Mutating an antibody against a Marinagarivorans porin

The target is an OmpA-OmpF porin of the OOP family from Marinagarivorans, or possibly one domain of it: MNYVSINGERYEKRLLDLATTYTTGRGEGELSKKEVLSLITCAKDGMSVTEPELKTLYFIRQNFNFSRAAIELFDAQMLTL

The starting antibody Fv, numbered sequentially along each chain, is: VH: DVQLQESGPSLVKPSQTLSLTCSVTGDFISLIGWSWIRKFPGNRLEYMGYVNHNNKAYYNPSLKSRISITRDTSKNQYYLDLNSVTTEDTATYYCANKGGNYWGQGTLVTVSA VL: DIVLTQSPATLSVTPGNSVSLSCRASQSVKNYLHWYQQKSHESPRLLIKYASTRNSGIPSRFRGRGRGTRFRLSINSVETEDFGMYFCQQSSGRPNTFGGGTKLEIK

Predicted structure:
Amino acid sequence: MNYVSINGERYEKRLLDLATTYTTGRGEGELSKKEVLSLITCAKDGMSVTEPELKTLYFIRQNFNFSRAAIELFDAQMLTL
Amino acid sequence: DVQLQESGPSLVKPSQTLSLTCSVTGDFISLIGWSWIRKFPGNRLEYMGYVNHNNKAYYNPSLKSRISITRDTSKNQYYLDLNSVTTEDTATYYCANKGGNYWGQGTLVTVSA
Amino acid sequence: DIVLTQSPATLSVTPGNSVSLSCRASQSVKNYLHWYQQKSHESPRLLIKYASTRNSGIPSRFRGRGRGTRFRLSINSVETEDFGMYFCQQSSGRPNTFGGGTKLEIK
């Protein structure tokens, strides 16, 4: 299944699964800079980020924790999408 | 649909702990973070803090060691504890999802001797 | 803390006319600026997320624009149901903060 429904909205399962994996079982429960690069690379798996991928990246920004360096990288990348 | 309901005392004495519960019903997903926001007399809003899906909480520094936000996923409930209250903590308290799409109706809490 | 300054504090308008509300941030919030409406005795209602994206169910007469430190909310052809308080909120930096609000009232 390519999508997960949350409150009637569809999100990319691949990206949510990665973010969940990266923040589960590790000490701080935060996305690292390296893991953010991995998420963005996954979303760009080809040419351009799709609308569902962009919506899912915003969902991750909103609901997941990031280290300070990770959030700065994430926000910089989001401006180019 | 997701529905949020705040519950707890409407009157608390100074120096006591203010304890509120947010009950969530309807569609729920464990990946959503949950927030507490309060509105002071005079329409000033303050973001108090949130708890995310892995039980990590973040608090407004203005509330520092006085605040605790926790969750009980088996009951779909989120909790606010605010210690050592003063009359300056009188406000309407809201729970909301972190994205701000869903809000409780708010509960007025008055801190008075 | 990132300070959000909303202007004007009060805006009086005749229904059918259009208005524009301002929110200025003390430092860049990129596009992590959101707009809420709050009517008397109601909870805040999310109108615009990420500077320009309307929330589900929000009428097209509400439009957001801006990036960085300067943001505006436009309401075309104000309806009687639009009167109330409008707040901007940033989620770029911790703690998240709200603006002081603009009261939209009938002229």

Every structure here is computed, and every verdict on binding is a prediction from the modeled interface rather than a measurement.

1. Does heavy-chain L31I+G33D compromise binding? Yes, predicted binding is weaker. In the starting design, our first baseline, these CDR-H1 residues meet a target helix: L31 rests against F59, and the G33 backbone hydrogen-bonds to N63. The variant has no reliable pose. An aspartate may crowd a spot that suits glycine, but the two mutations can't be judged separately.

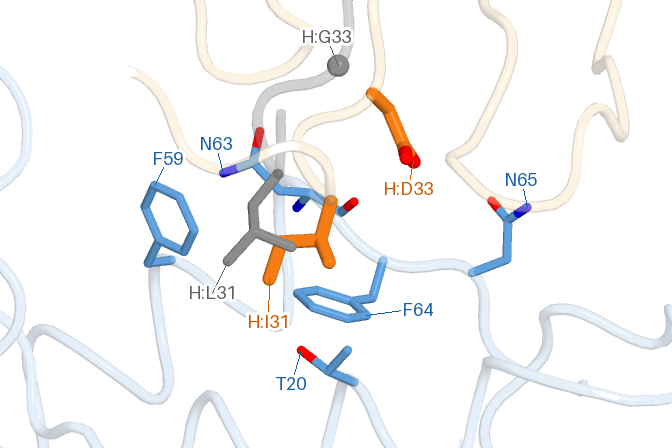
Heavy-chain L31I+G33D near target F59, N63 and F64, with old side chains in gray, new ones in orange and target residues in blue. Each close-up shows one of several predicted models, with close polar atoms joined by dashes; the text goes by what most predictions agree on, which may be fewer bonds.

2. What is the net effect of heavy-chain I32H plus light-chain N31S? A large predicted loss. I32, in CDR-H1, lies against the target's I6 and F59, while N31, in CDR-L1, hydrogen-bonds to target Y58. The model can't place the variant with confidence. Polar histidine may be a poor partner for the greasy I6 and F59, though the shorter serine could also contribute.

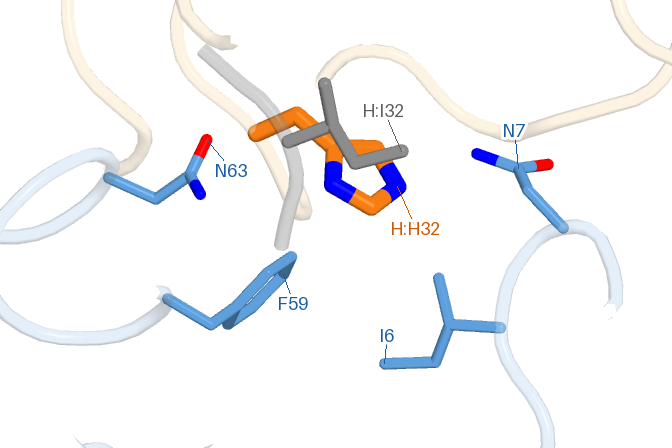
Heavy-chain I32H beside target I6, N7, F59 and N63.

3. Would the antibody bind better or worse after heavy-chain N54Q+K98R? Better, by prediction. In CDR-H2, N54 hydrogen-bonds to the backbone of target G29, whereas the longer Q54 bonds to the backbone of T23 and nestles against that residue. In CDR-H3, R98 keeps the lysine's bond to the target Q62 backbone but loses its packing there. Glutamine's reach may help, though neither mutation is tested alone. Both join the baseline.

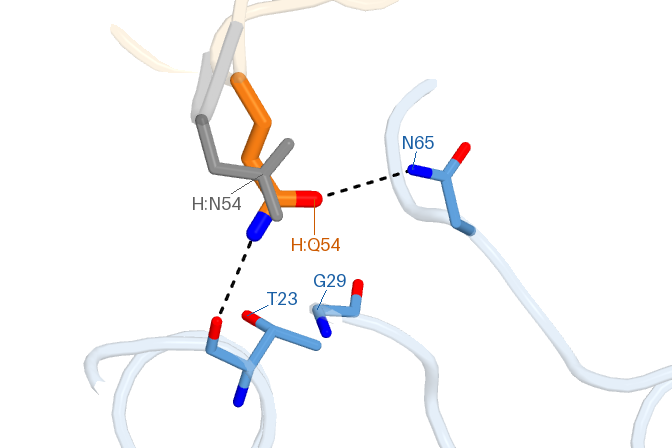
Heavy-chain N54Q with target T23, G29 and N65.

4. Any binding benefit from light-chain Y50S+S92D? None, and it is predicted to be a serious liability. Y50, in CDR-L2, leans on target Y58 and hydrogen-bonds to Q62, and the backbone of S92, in CDR-L3, bonds to target R61. No dependable pose emerges. Serine can't supply a ring's packing surface, which may matter, but the aspartate's share is unknown.

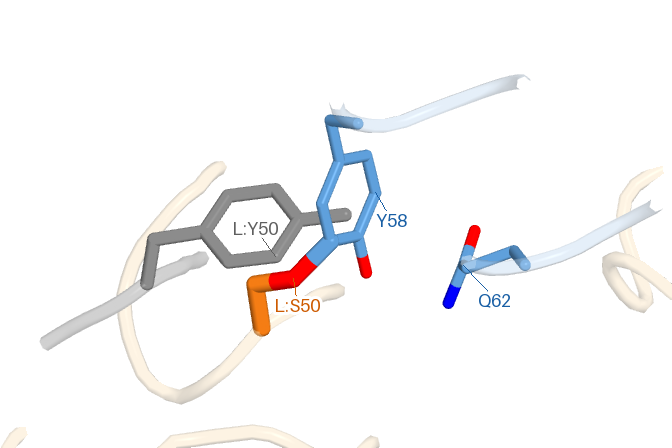
Light-chain Y50S next to target Y58 and Q62.

5. Does light-chain K30E hurt binding? Yes, the model expects it to. K30, in CDR-L1, lies along the target's D75 and L79 and forms a salt bridge with D75. Glutamate still touches L79 but brings a negative charge close to D75. Trading attraction for repulsion probably outweighs the hydrogen bonds gained elsewhere, from heavy-chain Q54 to target T23 and T24 and from the light-chain S91 backbone to R61.

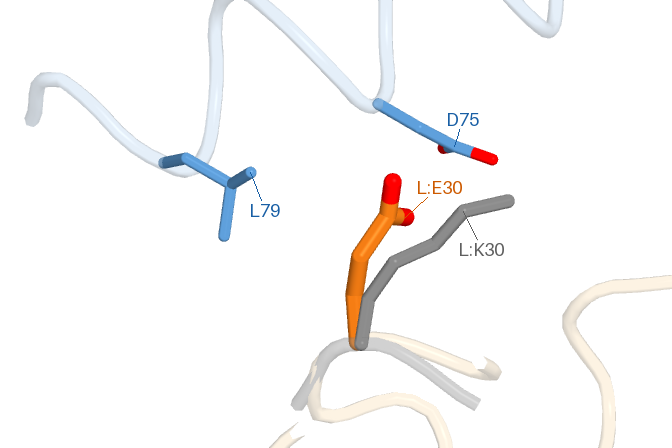
Light-chain K30E with target D75 and L79.

6. What is the net result of light-chain K30L? A net loss in predicted binding. Leucine keeps the packing against target D75 and L79 but cannot form the salt bridge, and an added bond from heavy-chain Q54 to T23 doesn't compensate. Since both a neutral and an acidic replacement fall short, lysine's positive charge appears useful here.

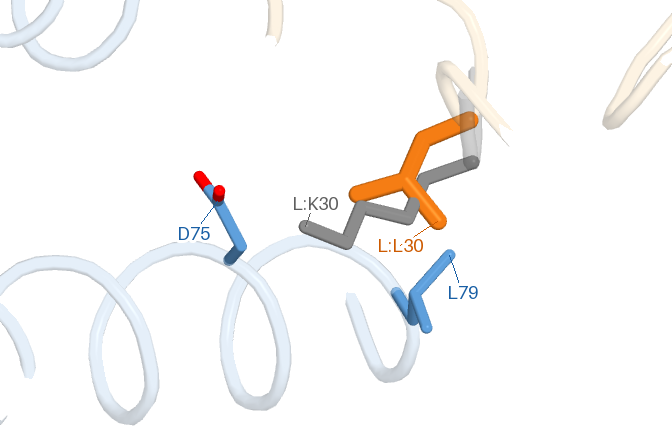
Light-chain K30L with target D75 and L79.

7. Is binding better or worse with heavy-chain I32R plus light-chain Y50F? Far worse, the model suggests, and it finds no convincing pose. Arginine puts a long, charged side chain where I32 meets target F59. Phenylalanine keeps the ring that Y50 sets against target Y58 but lacks the hydroxyl that bonds to Q62. Either could matter, although the result echoes design 2, which also makes heavy-chain position 32 polar.

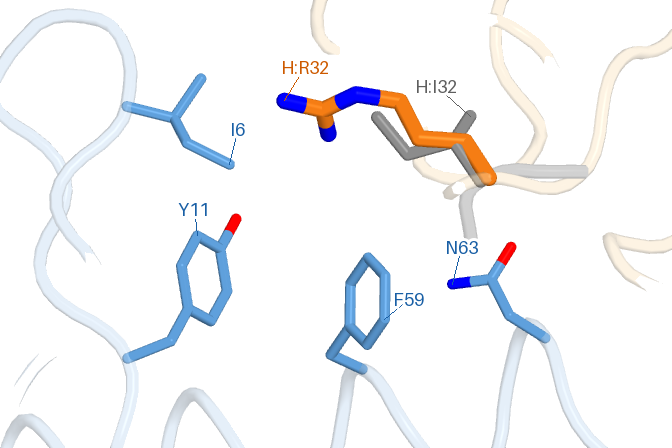
Heavy-chain I32R, overlaid on the baseline's pose, near target I6, Y11, F59 and N63.

8. Is there anything to gain from heavy-chain L31Y+H53S? No, predicted binding falls sharply. In the baseline, L31 sits against the target's L16 and F59, while H53, in CDR-H2, touches F64 and hydrogen-bonds to the N63 backbone. The variant's placement is uncertain. Tyrosine may be too bulky, and serine may be too small to do histidine's jobs.

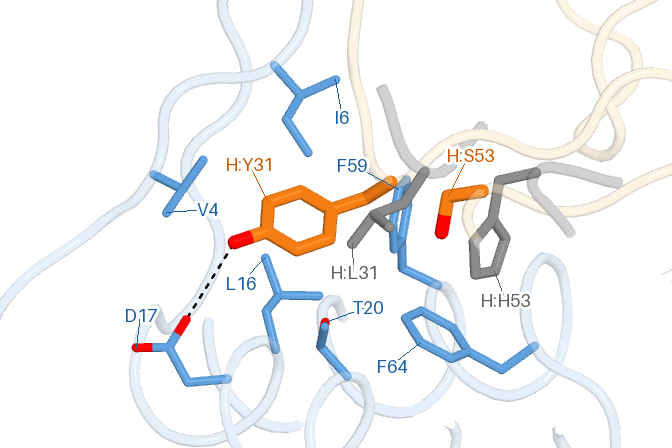
Heavy-chain L31Y+H53S among target I6, L16, T20, F59 and F64.

9. Does heavy-chain G99E compromise binding? It doesn't; it greatly strengthens predicted binding. G99, in CDR-H3, only grazes target Q62. Glutamate reaches F59 and hydrogen-bonds to N63, so it seems to fill unused space, with its carbon stem against the ring and its tip at a polar partner. Heavy-chain R98 also settles against N63, and light-chain S91 takes over from Y50 in bonding to Q62. G99E enters the baseline.

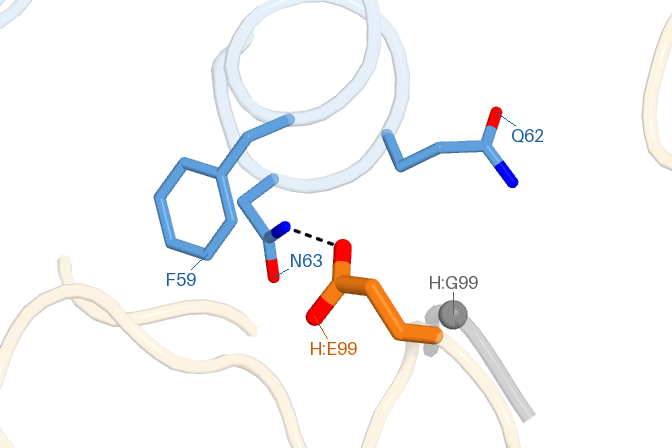
Heavy-chain G99E with target F59, Q62 and N63.

10. What is the net effect of heavy-chain Y58R plus light-chain Y32E? Essentially none is predicted, so the baseline stands. In CDR-H2, arginine swaps a hydrogen bond to target N65 for a salt bridge with E30. In CDR-L1, glutamate gains a salt bridge with target R61 and a bond to Q62, but gives up tyrosine's packing against target Y58 and its bond to D75. It also sits near D75's like charge, and light-chain K30 loses its bridge to that residue. The gains and losses may cancel.

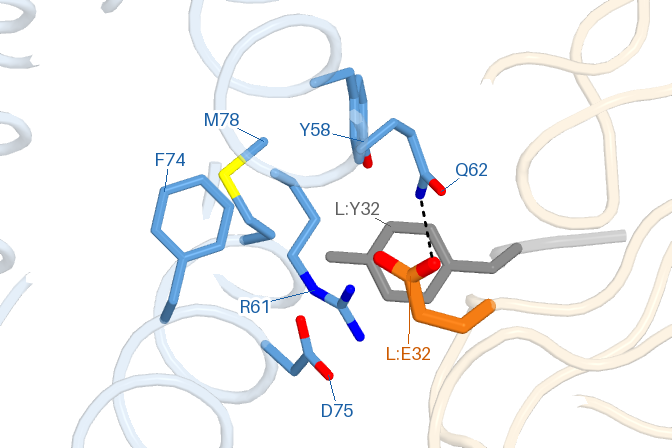
Light-chain Y32E among target Y58, R61, Q62 and D75.

11. Would the antibody hold its target more tightly or more loosely after heavy-chain E99R+Y102F? Much more loosely, according to the model, which yields no trustworthy pose. Both positions are in CDR-H3, where E99 engages target F59 and N63, and Y102 rests against N7. Arginine's extra length and reversed charge may not fit the glutamate's niche, but the loss of tyrosine's hydroxyl can't be excluded as a cause.

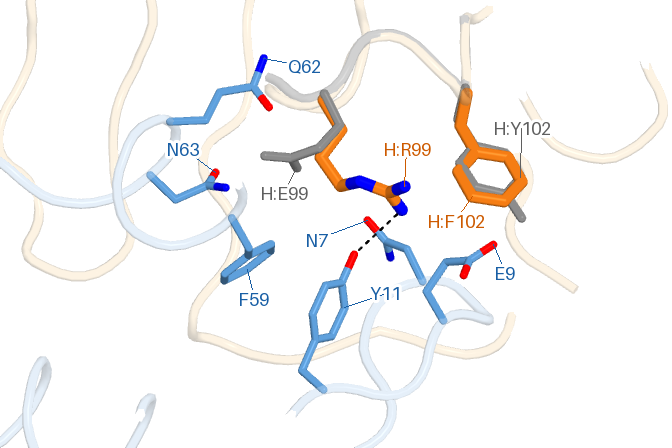
Heavy-chain E99R+Y102F near target N7, F59, Q62 and N63.

12. Any benefit from heavy-chain H53F plus light-chain S92Y? None; the pair carries a heavy predicted cost. F53 touches target N63 and F64 but cannot make histidine's hydrogen bond to the N63 backbone. Y92 merely brushes R61 and D75, and the backbone bond from S92 to R61 is gone. Heavy-chain R98 and light-chain K30 lose packing too, suggesting that the bulkier rings unsettle the wider fit.

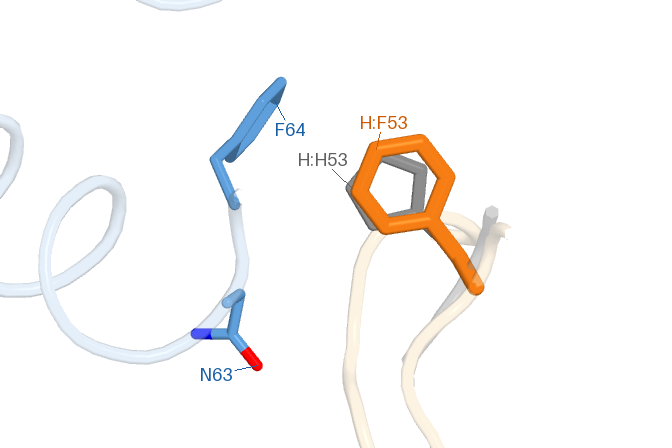
Heavy-chain H53F beside target N63 and F64.

13. Does heavy-chain N101T weaken binding? No, predicted binding is about the same. N101, in CDR-H3, makes only glancing contact with target N7, and threonine has no consistent contact with the target. There is apparently little to lose here in this baseline, which keeps its asparagine.

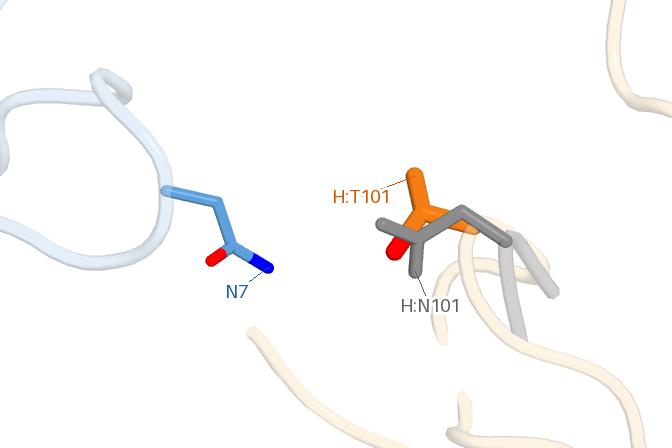
Heavy-chain N101T near target N7.

14. Where does heavy-chain I29S+H53F leave binding on balance? At a predicted loss. I29, in CDR-H1, covers the target's V4 and I6, while the smaller serine reaches only I6, and nearby heavy-chain L31 loses touch with L16. F53 stays against F64 but again lacks the bond to the N63 backbone. That missing bond is a plausible factor in both H53F designs, though each has a second mutation.

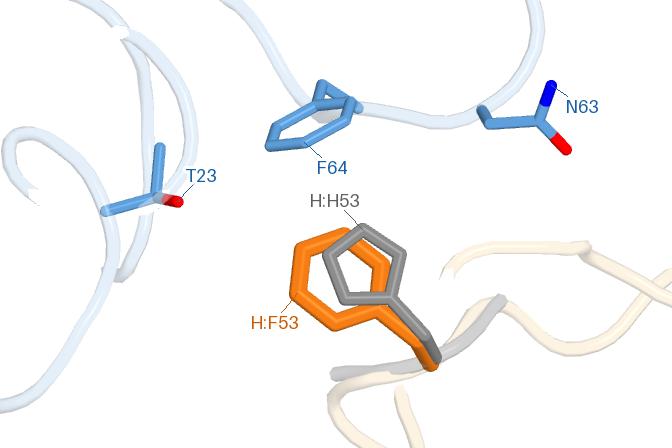
Heavy-chain H53F with target T23, N63 and F64.

15. Better or worse with heavy-chain L31Y alone? Worse, in the prediction. Tyrosine keeps leucine's contacts with target L16, F59 and F64 and adds I6, while heavy-chain Q54 gains a bond to T23. These contacts don't explain the drop. With isoleucine and tyrosine also appearing in the weaker designs 1 and 8, leucine's shape may simply fit best.

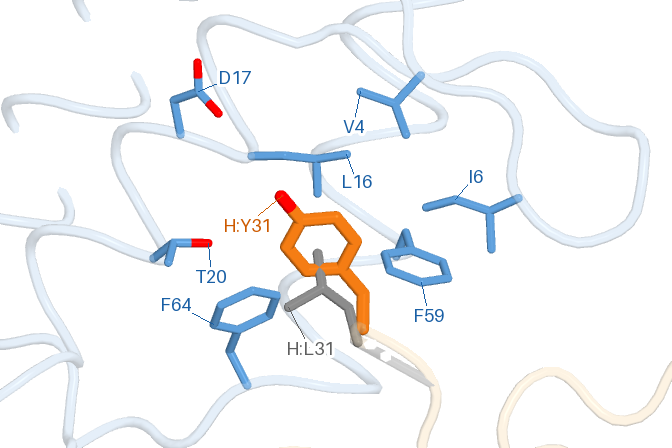
Heavy-chain L31Y among target I6, L16, F59 and F64.

16. Does light-chain Y32Q bring any benefit? No benefit and no harm are predicted, so the baseline is unchanged. Glutamine keeps the packing and hydrogen bond with target D75 but loses the ring's contacts with Y58 and R61. Light-chain K30 moves its salt bridge from D75 to E72, and light-chain S92 loses its bond to R61, while heavy-chain Q54 and R98 gain bonds to T23 and Q62. As in design 10, the ring seems replaceable when other polar contacts form.

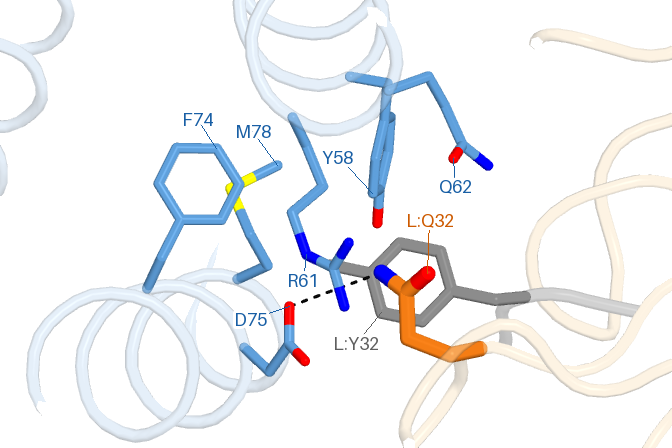
Light-chain Y32Q among target Y58, R61, Q62 and D75.

17. Is binding compromised by heavy-chain E99F+Y102S? Yes, severely in the model, and no pose is well defined. Phenylalanine cannot make E99's hydrogen bond to target N63, and serine removes the ring that Y102 lays against N7. As in design 11, both positions change together, so their effects can't be separated.

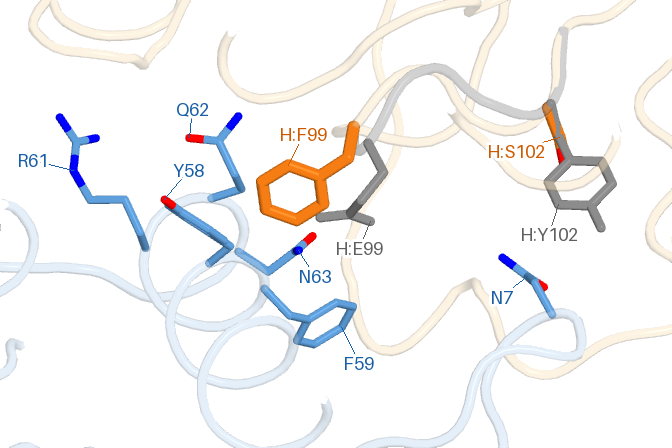
Heavy-chain E99F+Y102S, overlaid on the baseline's pose, near target N7, F59, Q62 and N63.

18. What is the net effect of heavy-chain I32V plus light-chain N31H? A net gain in predicted binding. Valine keeps the contact with target F59 while letting go of I6, and histidine trades a hydrogen bond to target Y58 for packing against L79. Heavy-chain N97 and N101 now hydrogen-bond to target N7, and Q54 leaves the T23 backbone to rest against N65. The interface may be seating more snugly, though neither mutation can claim the credit alone. Both are kept.

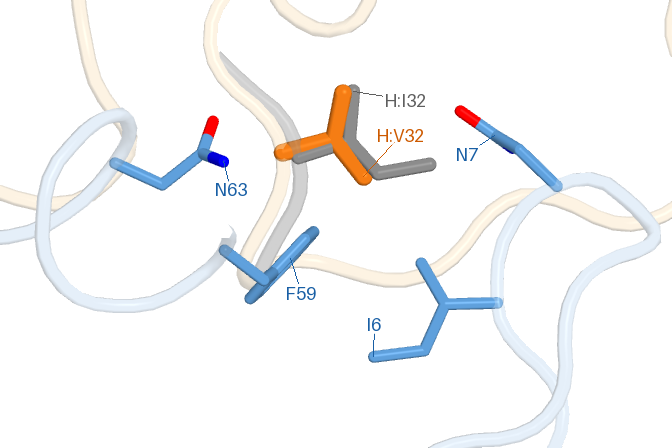
Heavy-chain I32V beside target I6, N7, F59 and N63.

The best design overall carries heavy-chain I32V+N54Q+K98R+G99E and light-chain N31H. It has a confidently modeled interface and is predicted to bind far better than the start: VH: DVQLQESGPSLVKPSQTLSLTCSVTGDFISLVGWSWIRKFPGNRLEYMGYVNHQNKAYYNPSLKSRISITRDTSKNQYYLDLNSVTTEDTATYYCANREGNYWGQGTLVTVSA VL: DIVLTQSPATLSVTPGNSVSLSCRASQSVKHYLHWYQQKSHESPRLLIKYASTRNSGIPSRFRGRGRGTRFRLSINSVETEDFGMYFCQQSSGRPNTFGGGTKLEIK

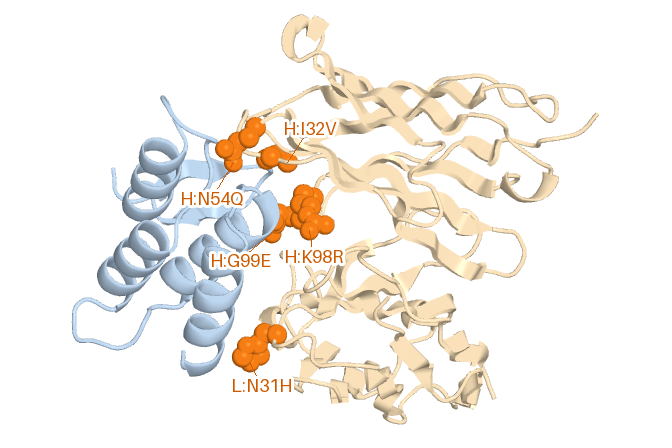
The final complex, with the target in pale blue, the antibody in pale orange and side chains that differ from the start as orange spheres.

So what does this target want? The predictions favor a binder that grips the stretch from target Y58 to N65 with both packing and hydrogen bonds. The clearest gain comes from glutamate at heavy-chain 99, which touches F59 and bonds to N63. Around target I6, F59 and F64, the predictions favor aliphatic heavy-chain residues: I29, L31 and V32. Heavy-chain G33, H53, Q54 and R98 supply hydrogen bonds along Q62 to N65, and N97, N101 and Y102 engage N7.

On the light chain, the predictions favor lysine at 30, facing target D75, with H31 against L79, Y50 against Y58 and S92 bonding to R61. Light-chain 32 looks tolerant of polar replacements.

The clearest things to avoid are glutamate or leucine at light-chain 30 and tyrosine at heavy-chain 31. Paired mutations also caution, less firmly, against polar bulk at heavy-chain 32, replacing heavy-chain G33, H53, E99 or Y102, and altering light-chain Y50 or S92.